# Side-chain requirements at a minibinder interface with a *Vibrio* HipA subdomain

The surface covered by the binder is a patchwork of short helices, strands and loops on a HipA N-terminal subdomain 1 domain-containing protein from *Vibrio*. It exposes leucine, proline and tyrosine side chains, with charged groups and free backbone atoms among them. All structures and binding effects described here are predicted by computation and have not been measured.

Target sequence: MSQHRFQSQNNQLHVLCGWDRPLQGFFLVIDRDGTFESTPIYSNLYEDTPHPKTFDGFAVVLARFGIDMPSGLLEALASDKALNTGNSINRWT

Starting binder, 93 residues: NKKKKLSQAEWEKKIDPKEEEKLLNQIKEILRKEGQPEKAIDRIKEAMRIIKENSESLKEAEEALRNFIFYNFRLSEKSSEKVRKLLDKLFKQ

Predicted structure:
Amino acid sequence: MSQHRFQSQNNQLHVLCGWDRPLQGFFLVIDRDGTFESTPIYSNLYEDTPHPKTFDGFAVVLARFGIDMPSGLLEALASDKALNTGNSINRWT
Amino acid sequence: NKKKKLSQAEWEKKIDPKEEEKLLNQIKEILRKEGQPEKAIDRIKEAMRIIKENSESLKEAEEALRNFIFYNFRLSEKSSEKVRKLLDKLFKQ
Repeated sequence: MSQHRFQSQNNQLHVLCGWDRPLQGFFLVIDRDGTFESTPIYSNLYEDTPHPKTFDGFAVVLARFGIDMPSGLLEALASDKALNTGNSINRWT
Repeated sequence: NKKKKLSQAEWEKKIDPKEEEKLLNQIKEILRKEGQPEKAIDRIKEAMRIIKENSESLKEAEEALRNFIFYNFRLSEKSSEKVRKLLDKLFKQ
């Protein structure tokens, strides 16, 4: 799966998102940065459609948590889907 | 390259359905003991089905299920070891 990792602007939240080639869908996981908790604050697995074919719904989730997406993230995610990208790791600042 | 996916019969030769159910249930029980959300645990069966439909090999399917579990669940080191051993068993066919 492609992995895109970044922190919220206040450095309190860690975001992992990407395109999962075997599951043929996007994913989003949000954790509290600097802590090891028993569950993520948000997981795509709680959605009725856990691996959607577009990222738009997850962009709404990020906005609800007050998290700005790094510049270029949406383009990279669209490219990952279009290319059906396998394993990759990307960190955004 | 046009025949990359395995048929259901080919998957059943690689992973016995009864053994698969047994090992997945053992993984789910470990996740339950770690206090992981039942809604997320309940996604594992559907995730395995989708992974088989979209994977071209045992190796790809193993990596996909491993990623699904370890990115979506939070486990102690001891429980993580137990889950890794069960995944090794499941895909050693």

Helix 3 of the binder runs from the target's L45 and Y46 to its P22 and L23. Helix 4 also covers these leucines and reaches target strand residues M1, Q3 and L16, while binder loops meet the target's E37–P40 loop. Mutations always refer to the binder. Each mutant is made from, and compared with, the current lead, which is initially the starting design.

## 1. R43→K

With R43→K, predicted affinity rises sharply. Lysine, in helix 3, keeps arginine's hydrogen bonds to the backbone of target L45 and E47 and still rests on P50, although it stops packing against L45. Elsewhere, binder Q36 gains a hydrogen bond to target T39, A40 meets target Y46, and F68 reaches target H51. The slimmer cation may let the helix settle more closely while still serving the backbone carbonyls. This mutant becomes the current lead.

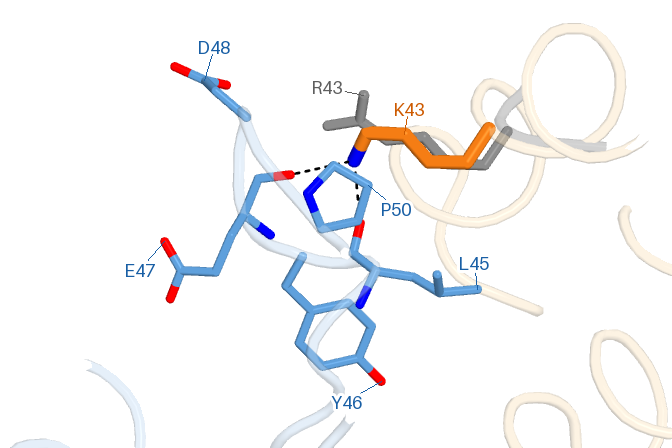
R43→K beside target L45, E47 and P50, with the old side chain in gray, the new one in orange and target residues in blue. In every panel, a dashed line is a polar contact in that particular model; only those that persist from model to model count as bonds in the text.

## 2. A47→D/N67→L

The pair A47→D/N67→L ranks far worse, and the binder can no longer be placed with confidence. In the current lead, A47 of helix 3 grazes target L23, and N67 of helix 4 lies against target M1. A carboxylate beside a leucine could be costly to strip of water, but neither mutation is tested alone.

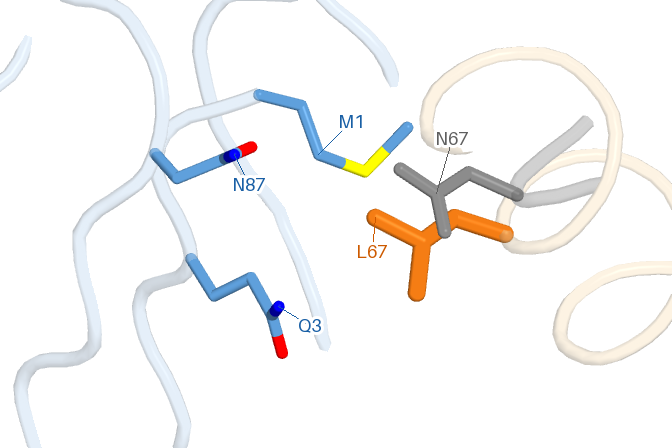
N67→L near target M1, Q3 and N87.

## 3. N54→D/Y71→W

Computed binding goes down steeply for N54→D/Y71→W, again without a reliable pose. Binder N54 ordinarily hydrogen-bonds to the backbone of target P22, and aspartate lacks the amide hydrogens needed to donate to a carbonyl. Binder Y71 packs against target M1, Q3 and L16 and hydrogen-bonds to Q3, a fit that the larger indole may not reproduce. Either change could be responsible.

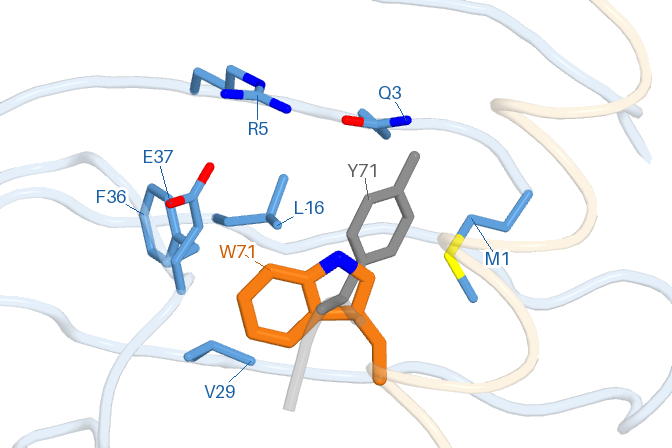
Y71→W among target M1, Q3, L16 and V29.

## 4. R74→H

R74→H is predicted to be strongly deleterious. From a binder loop, arginine forms a salt bridge with target D31 and lies along F36–P40. Histidine retains that packing and adds a backbone hydrogen bond with target S38, but offers D31 only a hydrogen bond. Since histidine is short and mostly uncharged at neutral pH, the lost charge pairing is the likely cost.

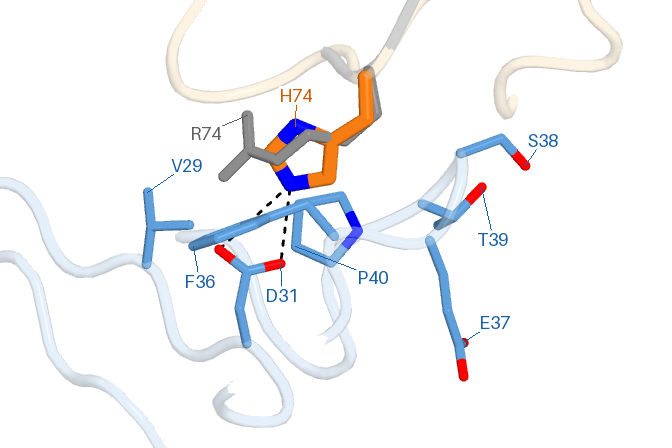
R74→H beside target D31 and the F36–P40 segment.

## 5. A40→M

The single mutation A40→M is predicted to destabilize the complex severely. Methionine touches the same target residues as alanine, L45 and Y46, so its bulk finds no new partner. Meanwhile, binder Q36 loses its hydrogen bond to target T39, K43 leaves target P50, and R74 leaves target F36. The longer side chain plausibly props helix 3 away from the surface.

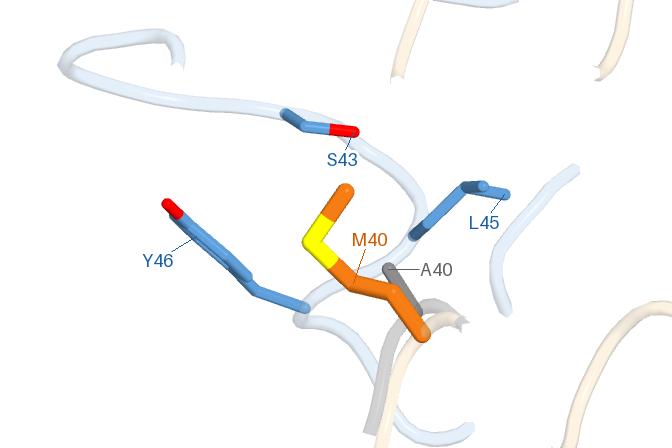
A40→M against target L45 and Y46.

## 6. E63→A/N67→V

Predicted affinity falls a long way with E63→A/N67→V, both in helix 4. The glutamate only brushes target N87 in the current lead, and alanine makes no lasting contact. Valine barely reaches target M1, on which asparagine packs. Binder K39 and A40 also stop packing against target Y46, suggesting a wider shift. Valine's poor helix propensity may contribute, although the two effects cannot be separated.

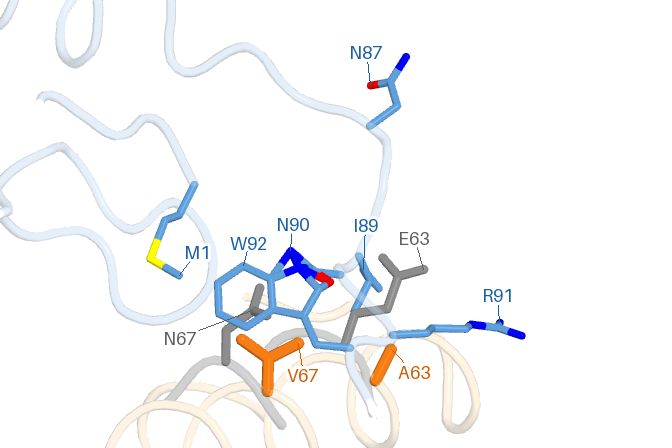
E63→A/N67→V near target M1 and N87.

## 7. Q36→I

Q36→I ranks much worse than the current lead. In this binder loop, glutamine hydrogen-bonds to target T39, whereas isoleucine only skims S38 and T39. Binder A40 also loses its packing on target L45, and K43 trades target P50 for L45. A branched hydrocarbon cannot hydrogen-bond to a serine- and threonine-bearing loop, which probably explains the result.

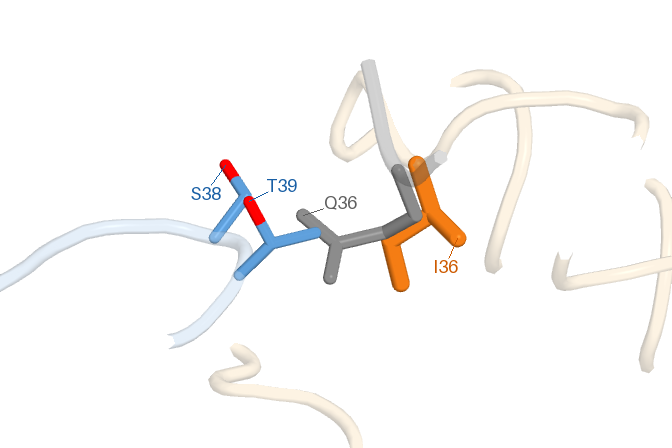
Q36→I beside target S38 and T39.

## 8. E60→M/F68→L

E60→M/F68→L is predicted to be beneficial. In helix 4, E60 has only marginal contact with target R21 in the current lead, whereas methionine packs against both R21 and P22. Leucine keeps phenylalanine's contact with target L45 but gives up L23 and H51. Binder Q36 switches from target T39 to the backbone of S38, and K43 moves from target P50 to L45.

Methionine suits a proline ring and the aliphatic stem of an arginine, and the smaller leucine may ease crowding, but the gain can only be assigned to the pair. Both mutations join K43 in the new current lead.

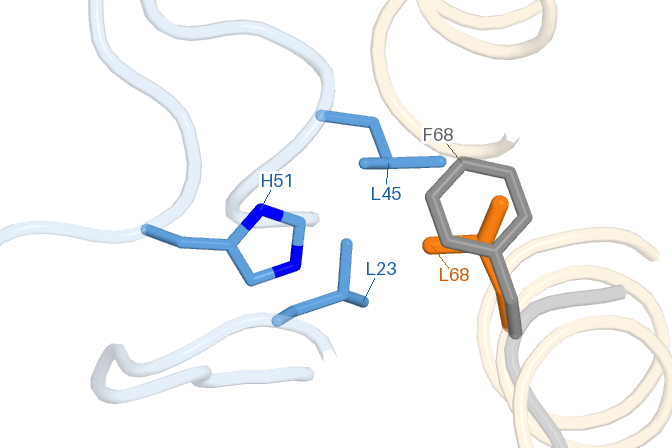
F68→L near target L23, L45 and H51.

## 9. K39→L/K43→G

For K39→L/K43→G, computed binding drops heavily. Binder K39 packs on target Y46, hydrogen-bonds to its backbone and forms a salt bridge with D48, while leucine merely grazes L45. Glycine at 43 abandons the hydrogen bonds to the backbone of target L45 and E47 and may also weaken helix 3. Together, the mutations remove this helix's polar attachment to the target's L45–D48 stretch.

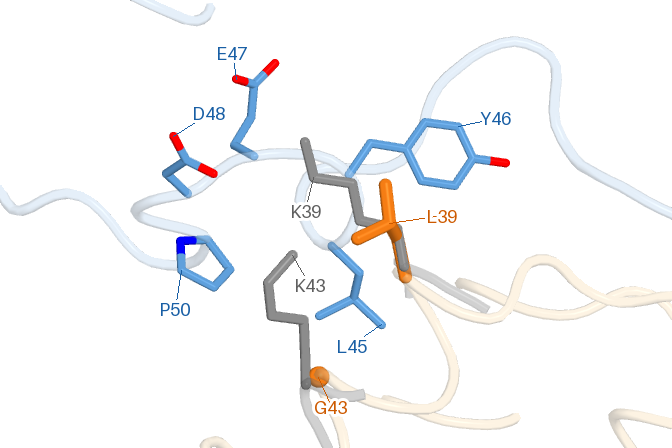
K39→L/K43→G facing target L45, Y46, E47 and D48.

## 10. K39→I

K39→I is predicted to be neutral, and the current lead is retained. Isoleucine still packs against target Y46, but loses lysine's backbone hydrogen bond and its salt bridge to target D48. Those polar contacts thus appear dispensable, perhaps because water competes for them. This points toward K43→G as the main liability in the preceding mutant, although leucine and isoleucine need not behave alike.

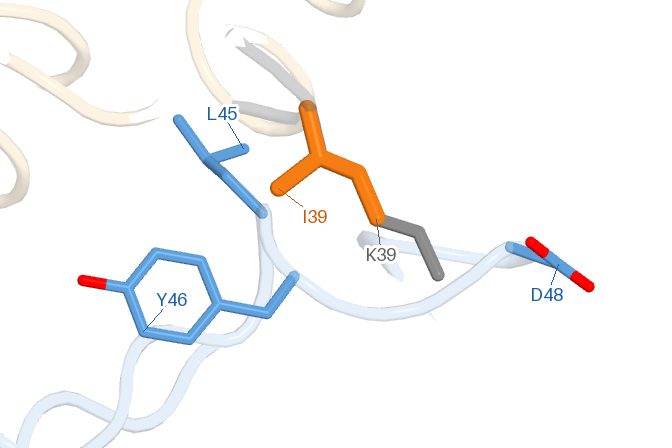
K39→I beside target Y46 and D48.

## 11. P37→I/A64→E

P37→I/A64→E ranks far below the current lead and yields no dependable model of the complex. Binder P37 normally sits against target T39 and Y46, and its ring may stiffen the loop before helix 3. Binder A64 packs on target P22, where glutamate would press a larger, charged group against a nonpolar ring. Either explanation is plausible, and neither is isolated.

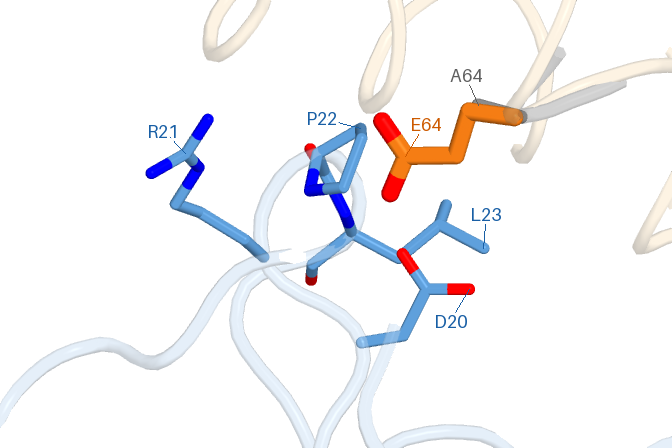
A64→E, laid onto the earlier design's pose, near target D20, R21, P22 and L23.

## 12. A64→G

Predicted affinity is essentially unchanged by A64→G. Without the methyl group, this position in helix 4 hardly touches target P22, but binder I51 now packs against that proline and may compensate. The alanine contact therefore seems expendable, although removing it brings no advantage, and the current lead keeps A64.

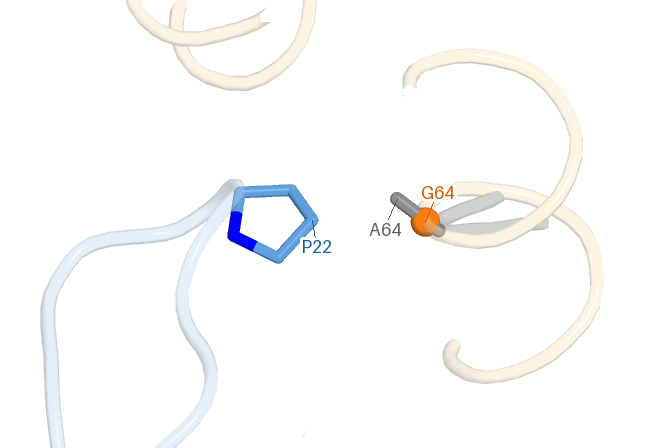
A64→G opposite target P22.

## 13. K43→I/I51→L

A large destabilization of the complex is predicted for K43→I/I51→L, both in helix 3. Isoleucine packs on target L45 and P50 but cannot make lysine's backbone hydrogen bonds. L51 adds target P22 to its contact with L23, while binder N54 loses both its packing and its hydrogen bond at P22. A new salt bridge from binder E56 to target R21 does not make up the deficit. Added nonpolar contact seems a poor exchange for the backbone bonds, whichever mutation matters more.

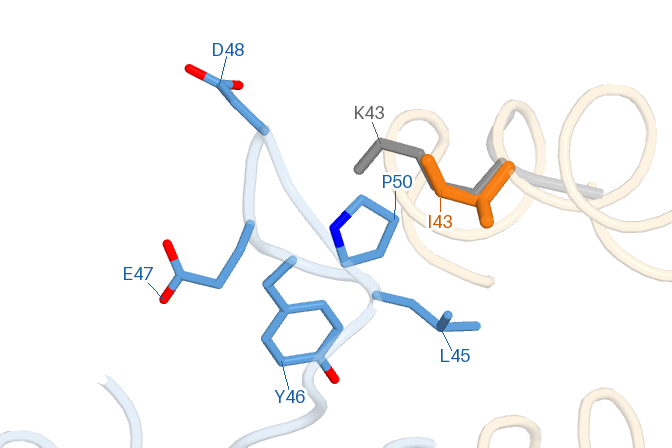
K43→I beside target L45, E47 and P50.

## 14. M60→Y/N67→F

M60→Y/N67→F ranks about level with the current lead and is not carried forward. Tyrosine keeps methionine's packing on target P22 and hydrogen-bonds to R21. Phenylalanine extends from target M1 to F27, but nearby binder Y71 loses its packing on M1 and its hydrogen bond to target Q3. Gains and losses may cancel, with the two rings possibly competing for space around M1.

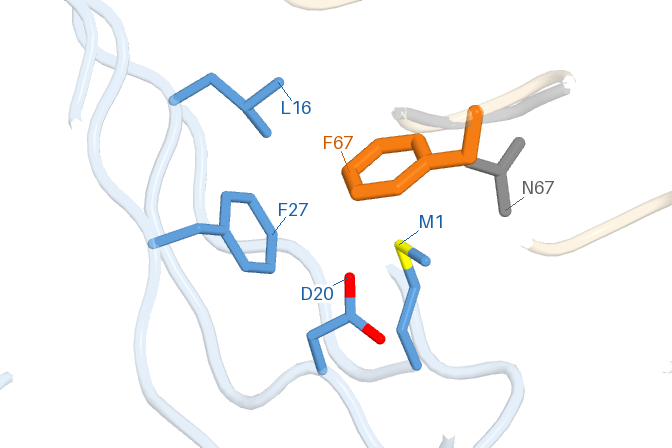
N67→F near target M1, L16 and F27.

## 15. M60→F/L68→N

Computed binding is far weaker with M60→F/L68→N. Phenylalanine stays on target R21 but loses P22, which both methionine and tyrosine reach. Asparagine at 68 touches target L23 instead of L45, placing a polar amide among leucines that cannot hydrogen-bond to it through their side chains. Lost nonpolar cover at either site could account for the decline.

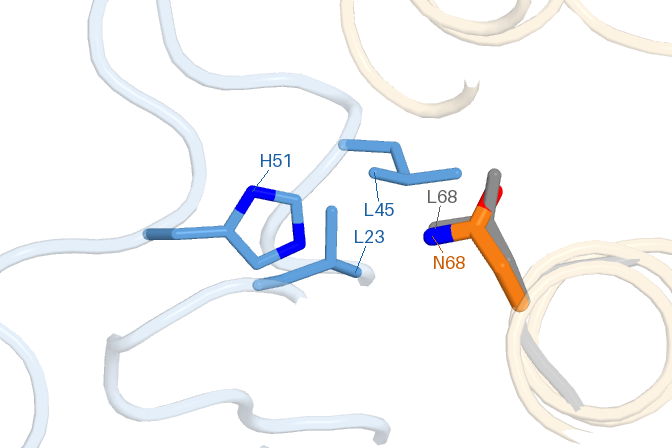
L68→N near target L23, L45 and H51.

## 16. A64→W

A64→W is predicted to be highly deleterious, leaving the binder's position uncertain. Alanine lies directly against target P22, and tryptophan probably has no room there. Because glycine is tolerated and the mutant containing glutamate also fares badly, the simplest inference is that this position must stay small.

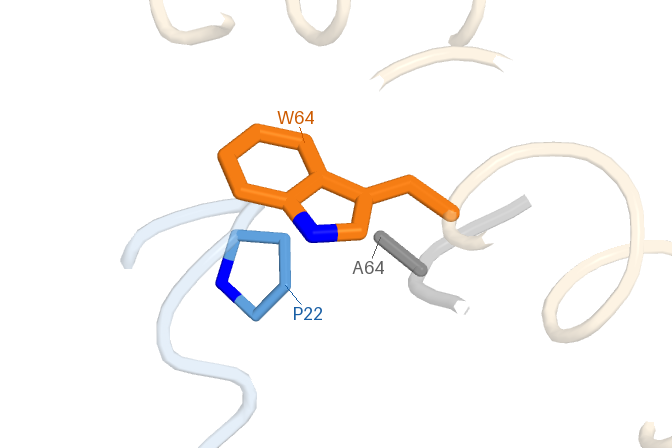
A64→W opposite target P22.

## 17. S55→T/F73→Y

With S55→T/F73→Y, two conservative changes in binder loops, predicted affinity falls substantially. Threonine packs on target P22, which serine barely reaches, and tyrosine preserves phenylalanine's contact with target L45. However, binder M60 loses its hold on target R21 and P22. Threonine may crowd the methionine out, or the new hydroxyl at 73 may be poorly accommodated; the contacts do not settle which.

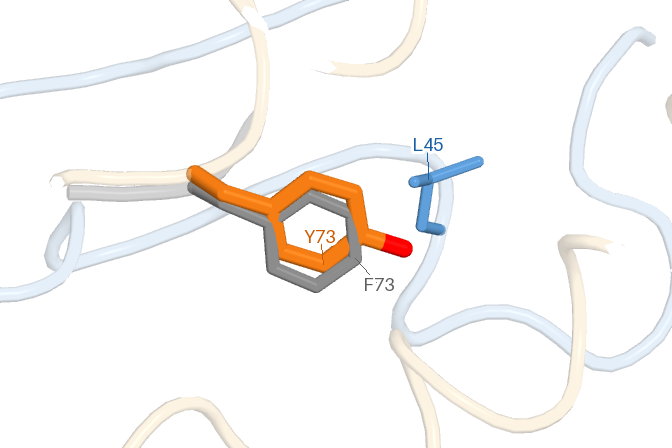
F73→Y against target L45.

## The resulting design

The best design overall is mutant 8, which carries R43→K/E60→M/F68→L. It ranks far better than the starting binder, and its interface is predicted with confidence.

Final sequence: NKKKKLSQAEWEKKIDPKEEEKLLNQIKEILRKEGQPEKAIDKIKEAMRIIKENSESLKMAEEALRNLIFYNFRLSEKSSEKVRKLLDKLFKQ

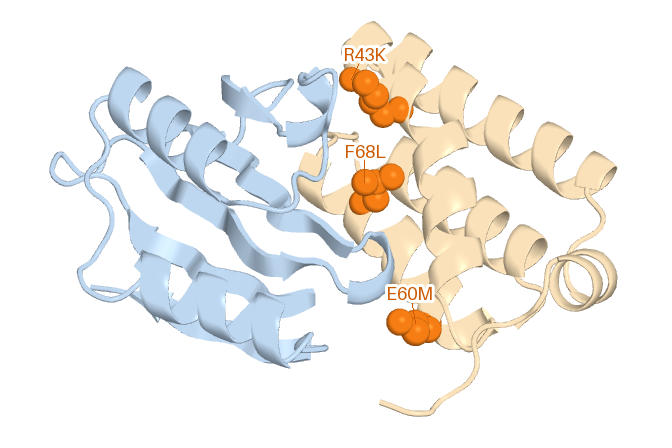
The whole final complex, with the target in pale blue, the binder in pale orange and the side chains that differ from the start as orange spheres.

## What the target asks of a binder

The predictions favor a close fit over two nonpolar patches, held in place by polar contacts. Target L45 and Y46 are covered by binder P37, K39, A40, L68, N72 and F73, and target P22 and L23 by binder I50, I51, N54, M60 and A64. Positions 40 and 64 are best kept small, with alanine serving at both. Methionine at 60 and leucine at 68 are favored as a pair.

Among the polar positions, the clearest preferences are for lysine at 43, facing the backbone of target L45 and E47; arginine at 74, paired with target D31; and a hydrogen-bonding residue such as glutamine at 36, beside target S38 and T39. Binder N54 and Y71 are worth retaining, although they are mutated only together. Position 39 is more permissive, accepting isoleucine against target Y46.

The predictions argue against bulk at 40 or 64, loss of the charge at 74, and replacement of the hydrogen-bonding groups at 36 or 43 with hydrocarbon. Less certainly, they also disfavor acidic or amide groups at 47, 64 and 68, against the target's leucines and proline. Extra packing appears to offer little when it displaces a neighboring binder residue from the target.